Interviewer: The target is a heme biosynthesis enzyme from Cytophagales, or possibly one domain of it: MNSDRIKLLEQYITDDPDDPFNHYALGLELSKTDKPKAKKIFDDLISKKPEYVPTYYQAALVCLELSLTEQAVVIINQGIIKAKEQTNLKAANELRSLLDELE

The starting binder is a nanobody: QVQLQESGGGLVQAGGSLRLSCAASGNTALIATMGWYRQAPGKERELVAGIPLLGRTKYADSVKGRFTISRDNAKNTVYLQMNSLKPEDTAVYYCAVAKVSLPGQPRPPEYWGQGTQVTVSS

Predicted starting complex, target first:
Amino acid sequence: MNSDRIKLLEQYITDDPDDPFNHYALGLELSKTDKPKAKKIFDDLISKKPEYVPTYYQAALVCLELSLTEQAVVIINQGIIKAKEQTNLKAANELRSLLDELE
Amino acid sequence: QVQLQESGGGLVQAGGSLRLSCAASGNTALIATMGWYRQAPGKERELVAGIPLLGRTKYADSVKGRFTISRDNAKNTVYLQMNSLKPEDTAVYYCAVAKVSLPGQPRPPEYWGQGTQVTVSS
């Protein structure tokens, strides 16, 4: 079942490799069953598409599930900066709230 | 779901010490804050000590300098070392944890233990 969705998302990536949404969706699907692989996808997204704000919250959650708390904090702070740069105050507030839940 | 099991309560004379333990089991991913609350007869439940994943531990003023909270993240266990106990510390002590919020959830999920009785005699 999840393998079919993963194959479909991989086809979407082949068809449009620069669209960050398809990579994000694949990372989100893998985060259910293969957190290290999901982390790699999200890390690559942050490196190549740092302006794609949806990545940061999910990447932070995967880091927390992998007990990589310091990396999660770095990712959250990066996401707050990027969200504010885009005047996406909702995303910035959601990331701030996640950080506050850790403190 | 997270299940919490407290242990270490009991009867102790004033000036004595107890160590409470609380182990979390079940779906323990994303536990952020762990803590201890207490409720004395006829009183409201109050925070005794909290320990976030990051940042500083927090204590009620009435226990500062006497109680120490700690956690072992590998075991998902929180501890409360209670020294210099007073009759006023007599209460049921509850373990609590909060997990981080997931996208679309308005607040963190919270879980509570059944409580353990601490009785401090004169």

Where do they meet?

Designer: On a helical surface that includes the target's Tyr57, Leu61, Leu64, Glu65 and Thr69, and at its C-terminal residues Glu101, Leu102 and Glu103. Numbering is sequential along each chain, with no antibody scheme. All structures and binding effects here are computed, not measured.

Interviewer: The binder's Pro103, in CDR3, rests against the target's Tyr57 and Leu61. Is P103M predicted to be deleterious?

Designer: Yes, severely. No reliable pose emerges. Proline may be holding the loop in shape in this sequence.

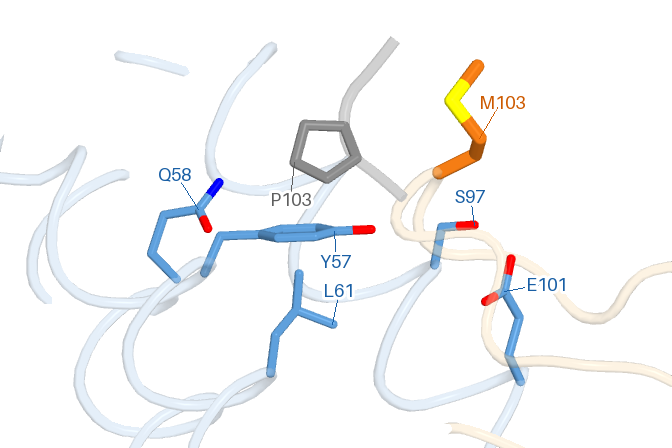
P103M laid onto the parent's pose near target Tyr57 and Leu61, with the old side chain gray, the new one orange and target residues blue. These views use one predicted model apiece and draw its polar contacts as dashes; the text follows the consensus of the predictions, so the two can differ.

Interviewer: In CDR2, Leu53 and Leu54 both touch the target's Thr69 and hydrogen-bond to its Leu102, backbone to backbone. Does L53F/L54K gain predicted affinity?

Designer: No, it loses a great deal, and the placement becomes uncertain. Added bulk or charge could disturb that backbone pairing.

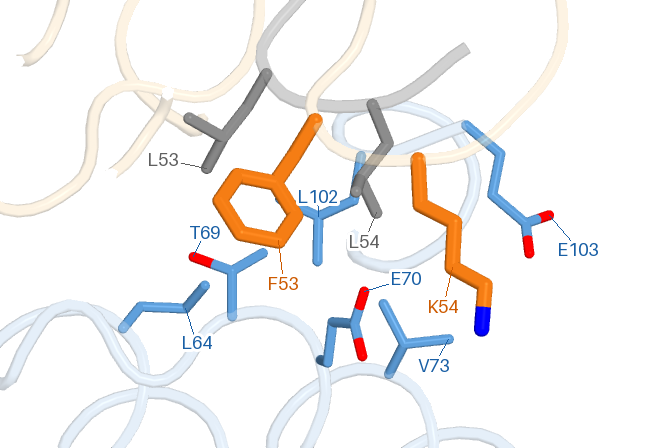
L53F/L54K near target Thr69, Leu102 and Glu103.

Interviewer: Ala98 in CDR3 has no consistent target contact. Is A98R modelled to bind more tightly than the parent sequence?

Designer: Yes, and it becomes the parent sequence. Arg98 has no consistent contact either, while the binder's Leu30 shifts from target Leu64 to Leu61 and its Pro103 leaves Leu61. That explains little, though a positive charge may suit this acidic surface.

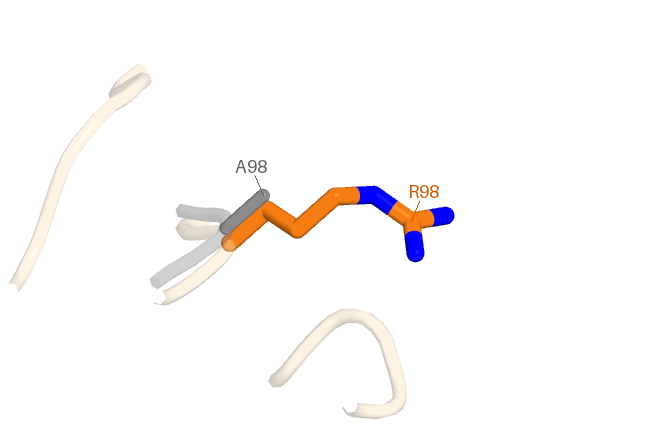
A98R, with no target residue close enough to draw.

Interviewer: The binder's Leu30, in CDR1, touches target Leu61 and Glu65, and its Leu102 also meets Leu61. Is the computed effect of L30K/L102T positive, negative or null?

Designer: Strongly negative, with no dependable pose. Both changes put polar groups by the target's Leu61, probably weakening a hydrophobic patch.

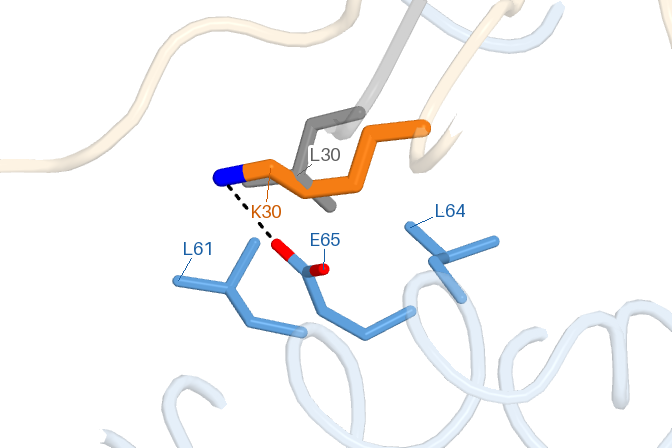
L30K near target Leu61, Leu64 and Glu65.

Interviewer: The binder's Ala29 grazes target Glu65, and its Leu54 lies against target Thr69 and Leu102. Is A29S/L54G expected to harm binding?

Designer: Yes, badly. The complex is left unresolved. Glycine removes a hydrophobic side chain and loosens the backbone, a plausible cause, though the serine may contribute.

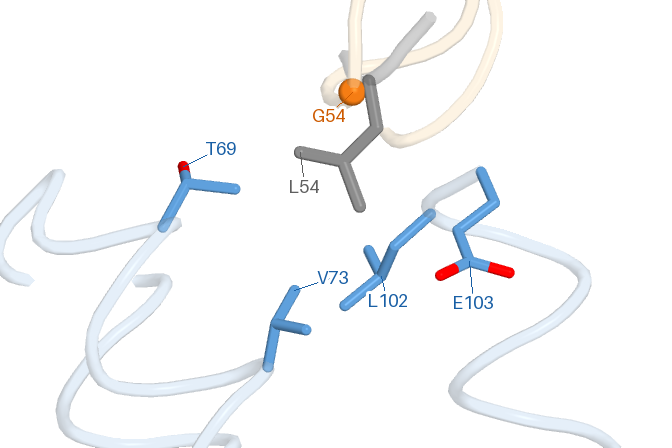
L54G near target Thr69, Val73 and Leu102.

Interviewer: At the same two positions, does A29N/L54V raise predicted affinity?

Designer: No, it is about unchanged, so the parent sequence stays. Asn29 hydrogen-bonds to target Glu65, while Val54 touches target Val73 and Leu102 and keeps the backbone bond. Valine seems to supply enough hydrophobic surface, but the new hydrogen bond brings no evident net benefit.

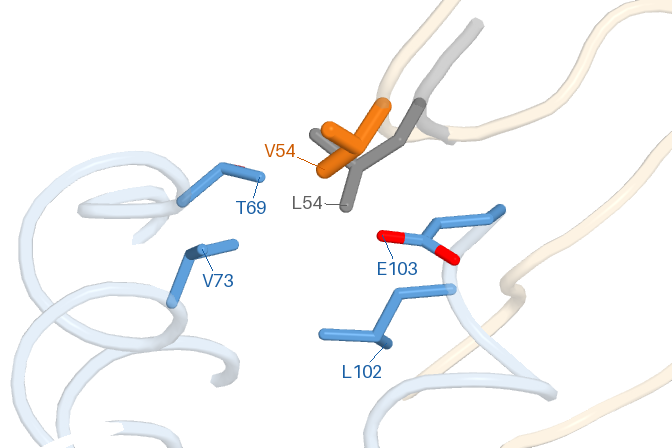
L54V near target Thr69, Val73 and Leu102.

Interviewer: The binder's Leu53 contacts target Thr69 and Leu102, and its Arg107 brushes Glu101. Does L53H/R107H bind more tightly in the model?

Designer: No, far more weakly, without a trustworthy pose. Histidine may replace leucine poorly, and losing arginine's charge beside a glutamate could also hurt.

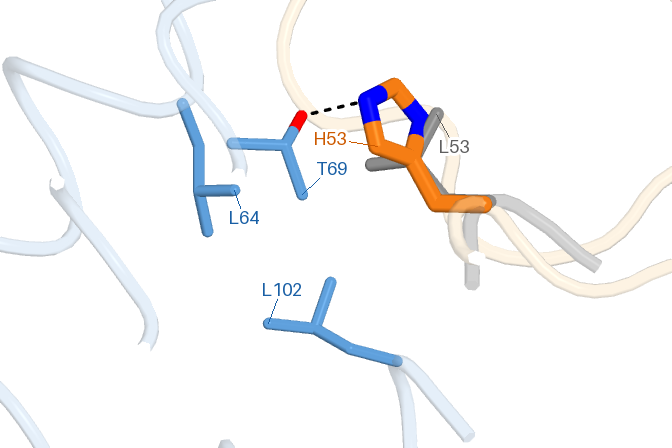
L53H near target Leu64, Thr69 and Leu102.

Interviewer: The binder's Pro52 sits against target Glu103, and its Leu30 against Leu61 and Glu65. Which way does L30F/P52L move predicted affinity?

Designer: Sharply down, and no clear pose forms. The ring may crowd the helix, or CDR2 may need proline's rigidity.

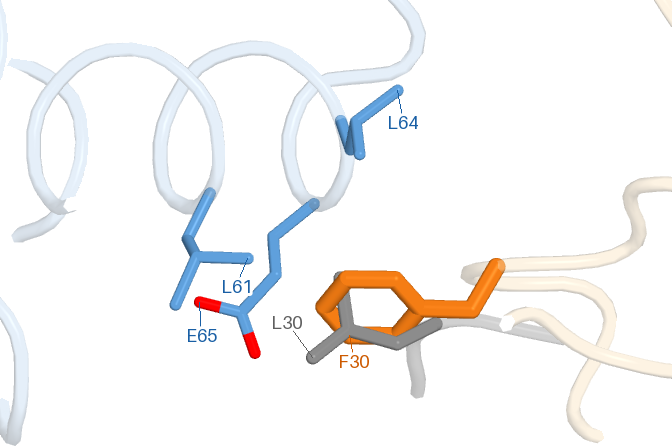
L30F near target Leu61, Leu64 and Glu65.

Interviewer: Is L30Y alone, at that same contact, predicted to be deleterious?

Designer: Yes, very. The binder has no convincing placement. This round isolates position 30, suggesting that leucine fits the helix better than a large, polar-tipped ring.

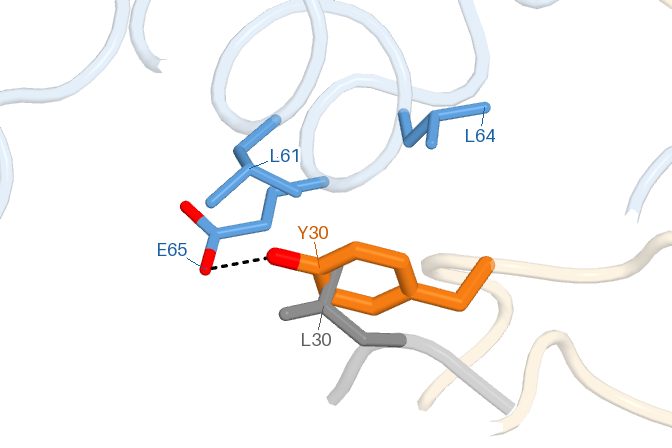
L30Y near target Leu61, Leu64 and Glu65.

Interviewer: The binder's Leu102 touches target Leu61, and its Pro103 touches Tyr57. Does L102I/P103M gain computed affinity?

Designer: Yes, and both changes enter the parent sequence. Ile102 keeps the Leu61 contact. Met103 lies against target Tyr57 and Glu94, and its backbone hydrogen-bonds to Tyr57. The binder's Ser101 loses hydrogen bonds to Tyr57 and Glu101, but Arg98 now forms a salt bridge with Glu101 and bonds to its backbone. Since P103M alone fares poorly in the starting sequence, methionine apparently depends on Arg98, Ile102 or both.

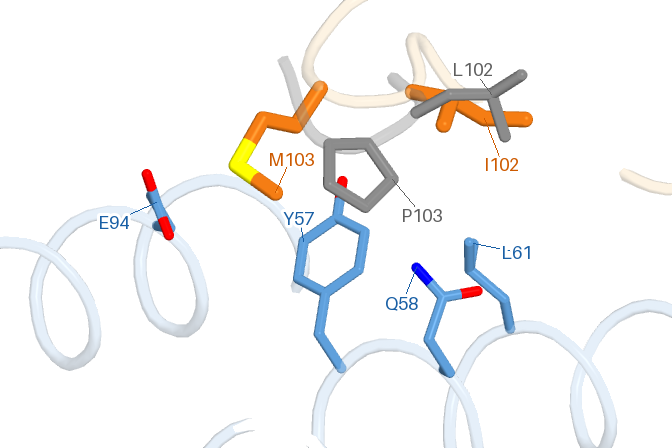
L102I/P103M near target Tyr57, Leu61 and Glu94.

Interviewer: Take that Met103, along with Leu53, which bonds to the backbone of target Leu102. Is L53F/M103F modelled to bind more tightly?

Designer: No, much more weakly. Phe103 keeps methionine's contacts, and Phe53 touches target Thr69 but loses the backbone bond. That loss may be responsible, although neither change is isolated.

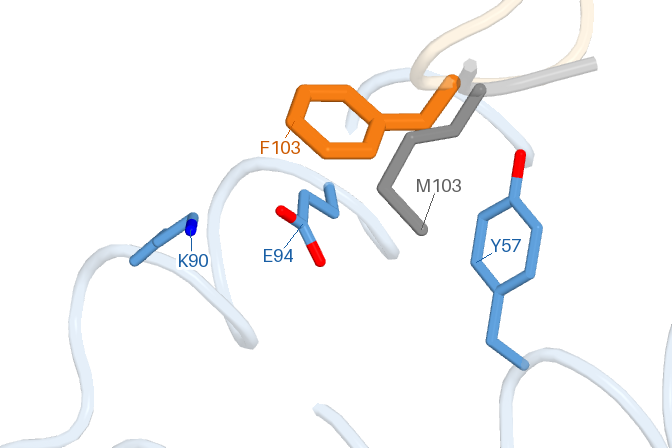
M103F near target Tyr57, Lys90 and Glu94.

Interviewer: The binder's Leu54 now touches target Thr69, Val73, Leu102 and Glu103, and its Ser101 touches Glu101. What is the predicted effect of L54V/S101H?

Designer: Positive, and this becomes the parent sequence. Val54 gives up Thr69 and Val73 but keeps the rest, including the backbone bond. His101 meets Glu101 much as serine does, with a backbone hydrogen bond. The contacts don't explain the gain, and neither change can take sole credit.

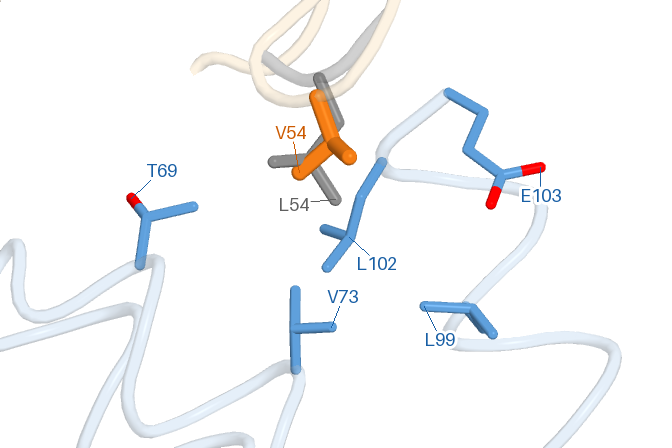
L54V near target Thr69, Val73, Leu102 and Glu103.

Interviewer: The binder's Leu30 now rests on target Leu64 and Glu65, and its Leu53 still pairs with target Leu102. Is L30W/L53A expected to be harmful?

Designer: Yes, markedly. Trp30 adds target Leu61 and hydrogen bonds to Leu64 and Glu65, and Ala53 keeps the backbone bond. However, the binder's Ile102 loses Leu61 and its Met103 loses Tyr57. Tryptophan may win its contacts at the expense of CDR3.

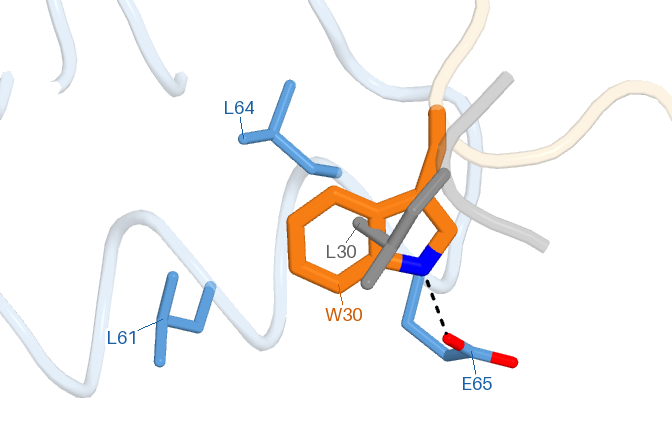
L30W near target Leu61, Leu64 and Glu65.

Interviewer: The binder's Pro52 meets target Glu103, and its Met103 meets Tyr57 and Glu94. Does P52N/M103T improve predicted affinity?

Designer: No, it falls steeply, leaving the pose in doubt. Asparagine may relax CDR2, and threonine may be too short to replace methionine.

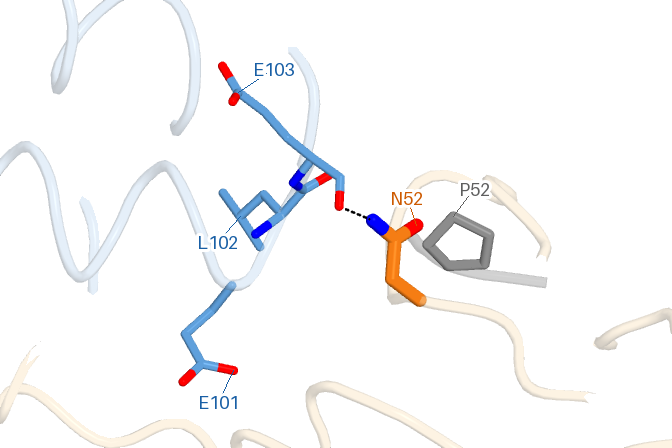
P52N near target Glu101, Leu102 and Glu103.

Interviewer: Returning to the binder's Leu30 on the helix and Leu53 at the target's tail, does L30H/L53I tighten modelled binding?

Designer: No, it is far weaker, with no settled pose. A polar ring may suit target Leu64 poorly, or isoleucine's branching may hinder backbone pairing.

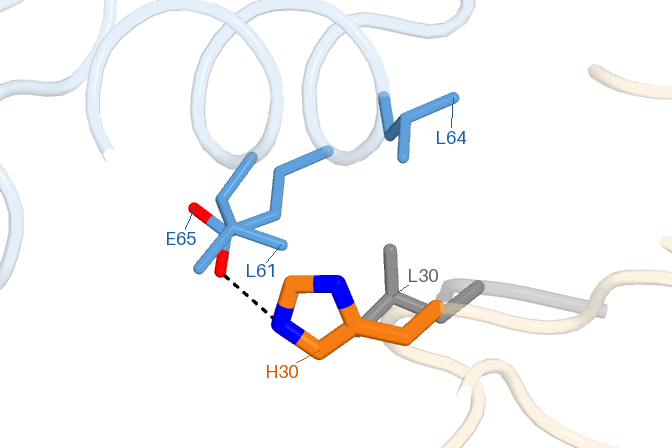
L30H near target Leu61, Leu64 and Glu65.

Interviewer: The binder's Arg98 pairs with target Glu101, and its Met103 with Tyr57 and Glu94. Is restoring the starting residues, R98A/M103P, computed to be positive, negative or null?

Designer: Heavily negative. Ala98 makes no lasting contact, Pro103 only skims target Tyr57 and Ser97, and the binder's Arg107 loses its own salt bridge to Glu101. Two CDR3 anchors seem to go at once.

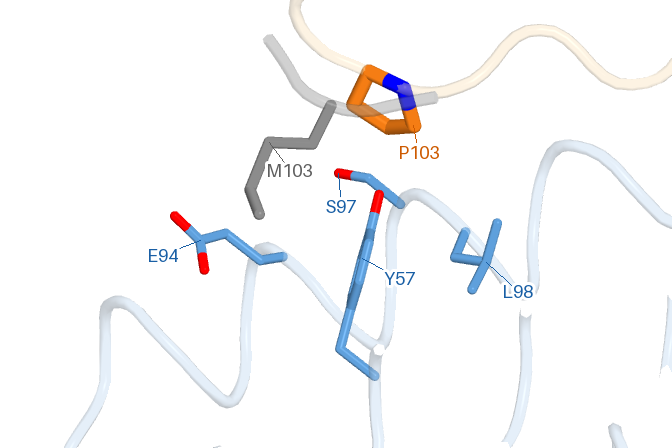
M103P near target Tyr57, Glu94 and Ser97.

Interviewer: With the binder's Leu30 beside target Leu64 and Glu65, and its Leu53 bonded to target Leu102, is L30K/L53D deleterious in the prediction?

Designer: Yes, greatly, and no credible pose appears. Lysine might have paired with Glu65, but it replaces hydrophobic packing, and aspartate may be repelled by the acidic tail.

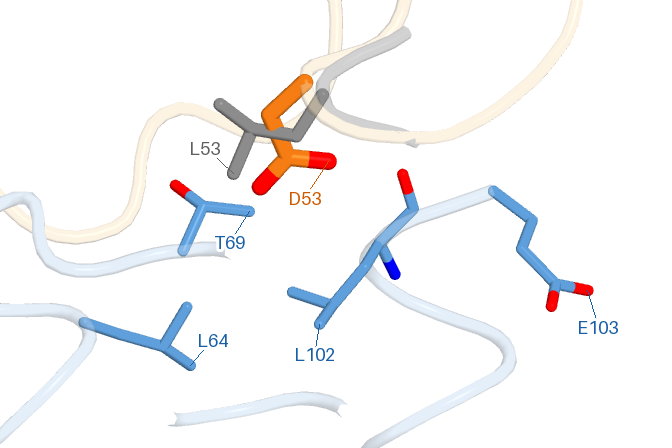
L53D laid onto the parent's pose near target Thr69, Leu102 and Glu103.

Interviewer: The binder's Ile102 touches target Leu61, near where Leu30 meets Leu64. Does L30H/I102Y gain predicted affinity?

Designer: No, it drops a long way, and the pose is unreliable. Two polar rings probably fit this leucine patch poorly.

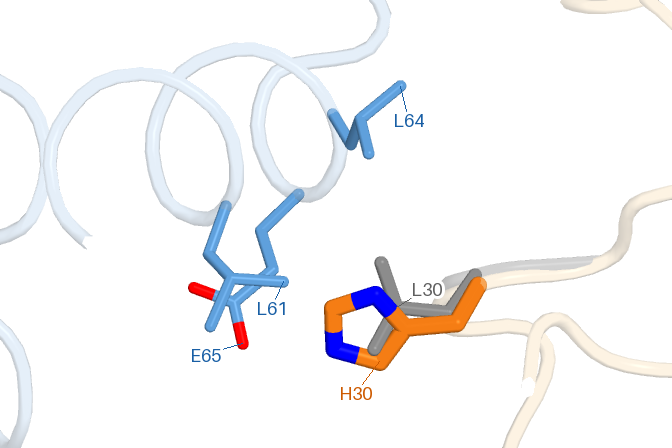
L30H laid onto the parent's pose near target Leu61, Leu64 and Glu65.

Interviewer: The binder's Arg98 holds both the side chain and backbone of target Glu101. Is R98N expected to bind more tightly?

Designer: No, far less tightly, with no well-defined complex. Asparagine is shorter and uncharged, so this single change suggests that arginine's reach and charge matter.

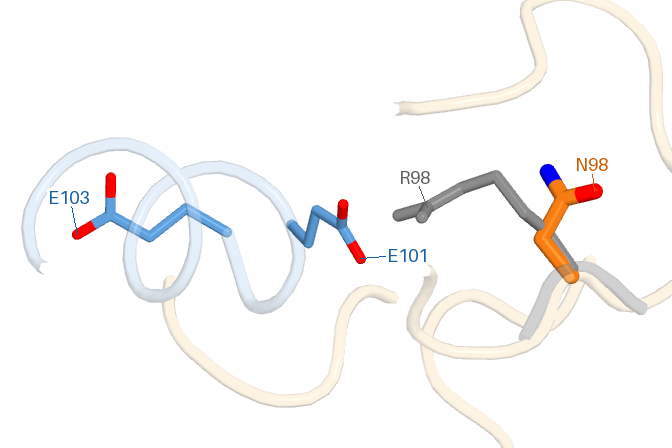
R98N near target Glu101 and Glu103.

Interviewer: Which design comes out best overall?

Designer: The one carrying L54V/A98R/S101H/L102I/P103M, predicted to bind far better than the start, with a confidently modelled interface: QVQLQESGGGLVQAGGSLRLSCAASGNTALIATMGWYRQAPGKERELVAGIPLVGRTKYADSVKGRFTISRDNAKNTVYLQMNSLKPEDTAVYYCAVRKVHIMGQPRPPEYWGQGTQVTVSS

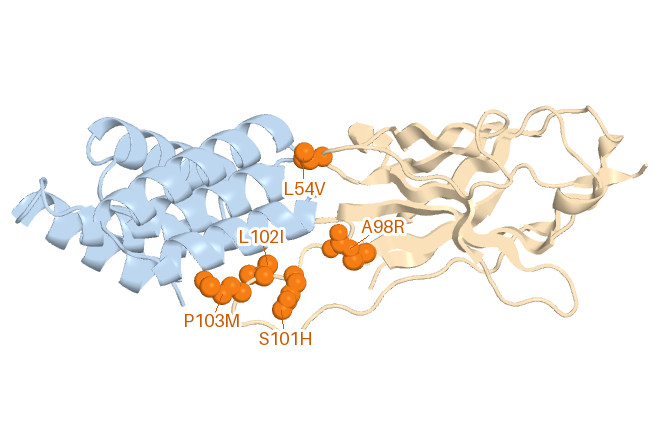
The final complex, with the target pale blue, the binder pale orange and the changed side chains as orange spheres.

Interviewer: What does this target want from a binder?

Designer: The predictions favor positive charge around the target's Glu101, supplied by Arg98 and Arg107. Arg98 has the clearest support, since single changes test it. They also favor aliphatic side chains along the helix: the binder's Leu30 against Leu64 and Glu65, its Ile102 against Leu61 and, in that setting, its Met103 against Tyr57 and Glu94. In CDR2, they favor Pro52 beside the target's Glu103, with Leu53 and a compact hydrophobic residue such as Val54 pairing with the backbone of the target's Leu102.

They disfavor rings or lysine at binder position 30, replacing Pro52 or Leu53, glycine or lysine at 54, polar residues at 102 and short ones at 103. Most of those warnings come from paired changes, so individual blame is uncertain. Extra contacts in one loop are no reason to accept a change that costs another loop its hold.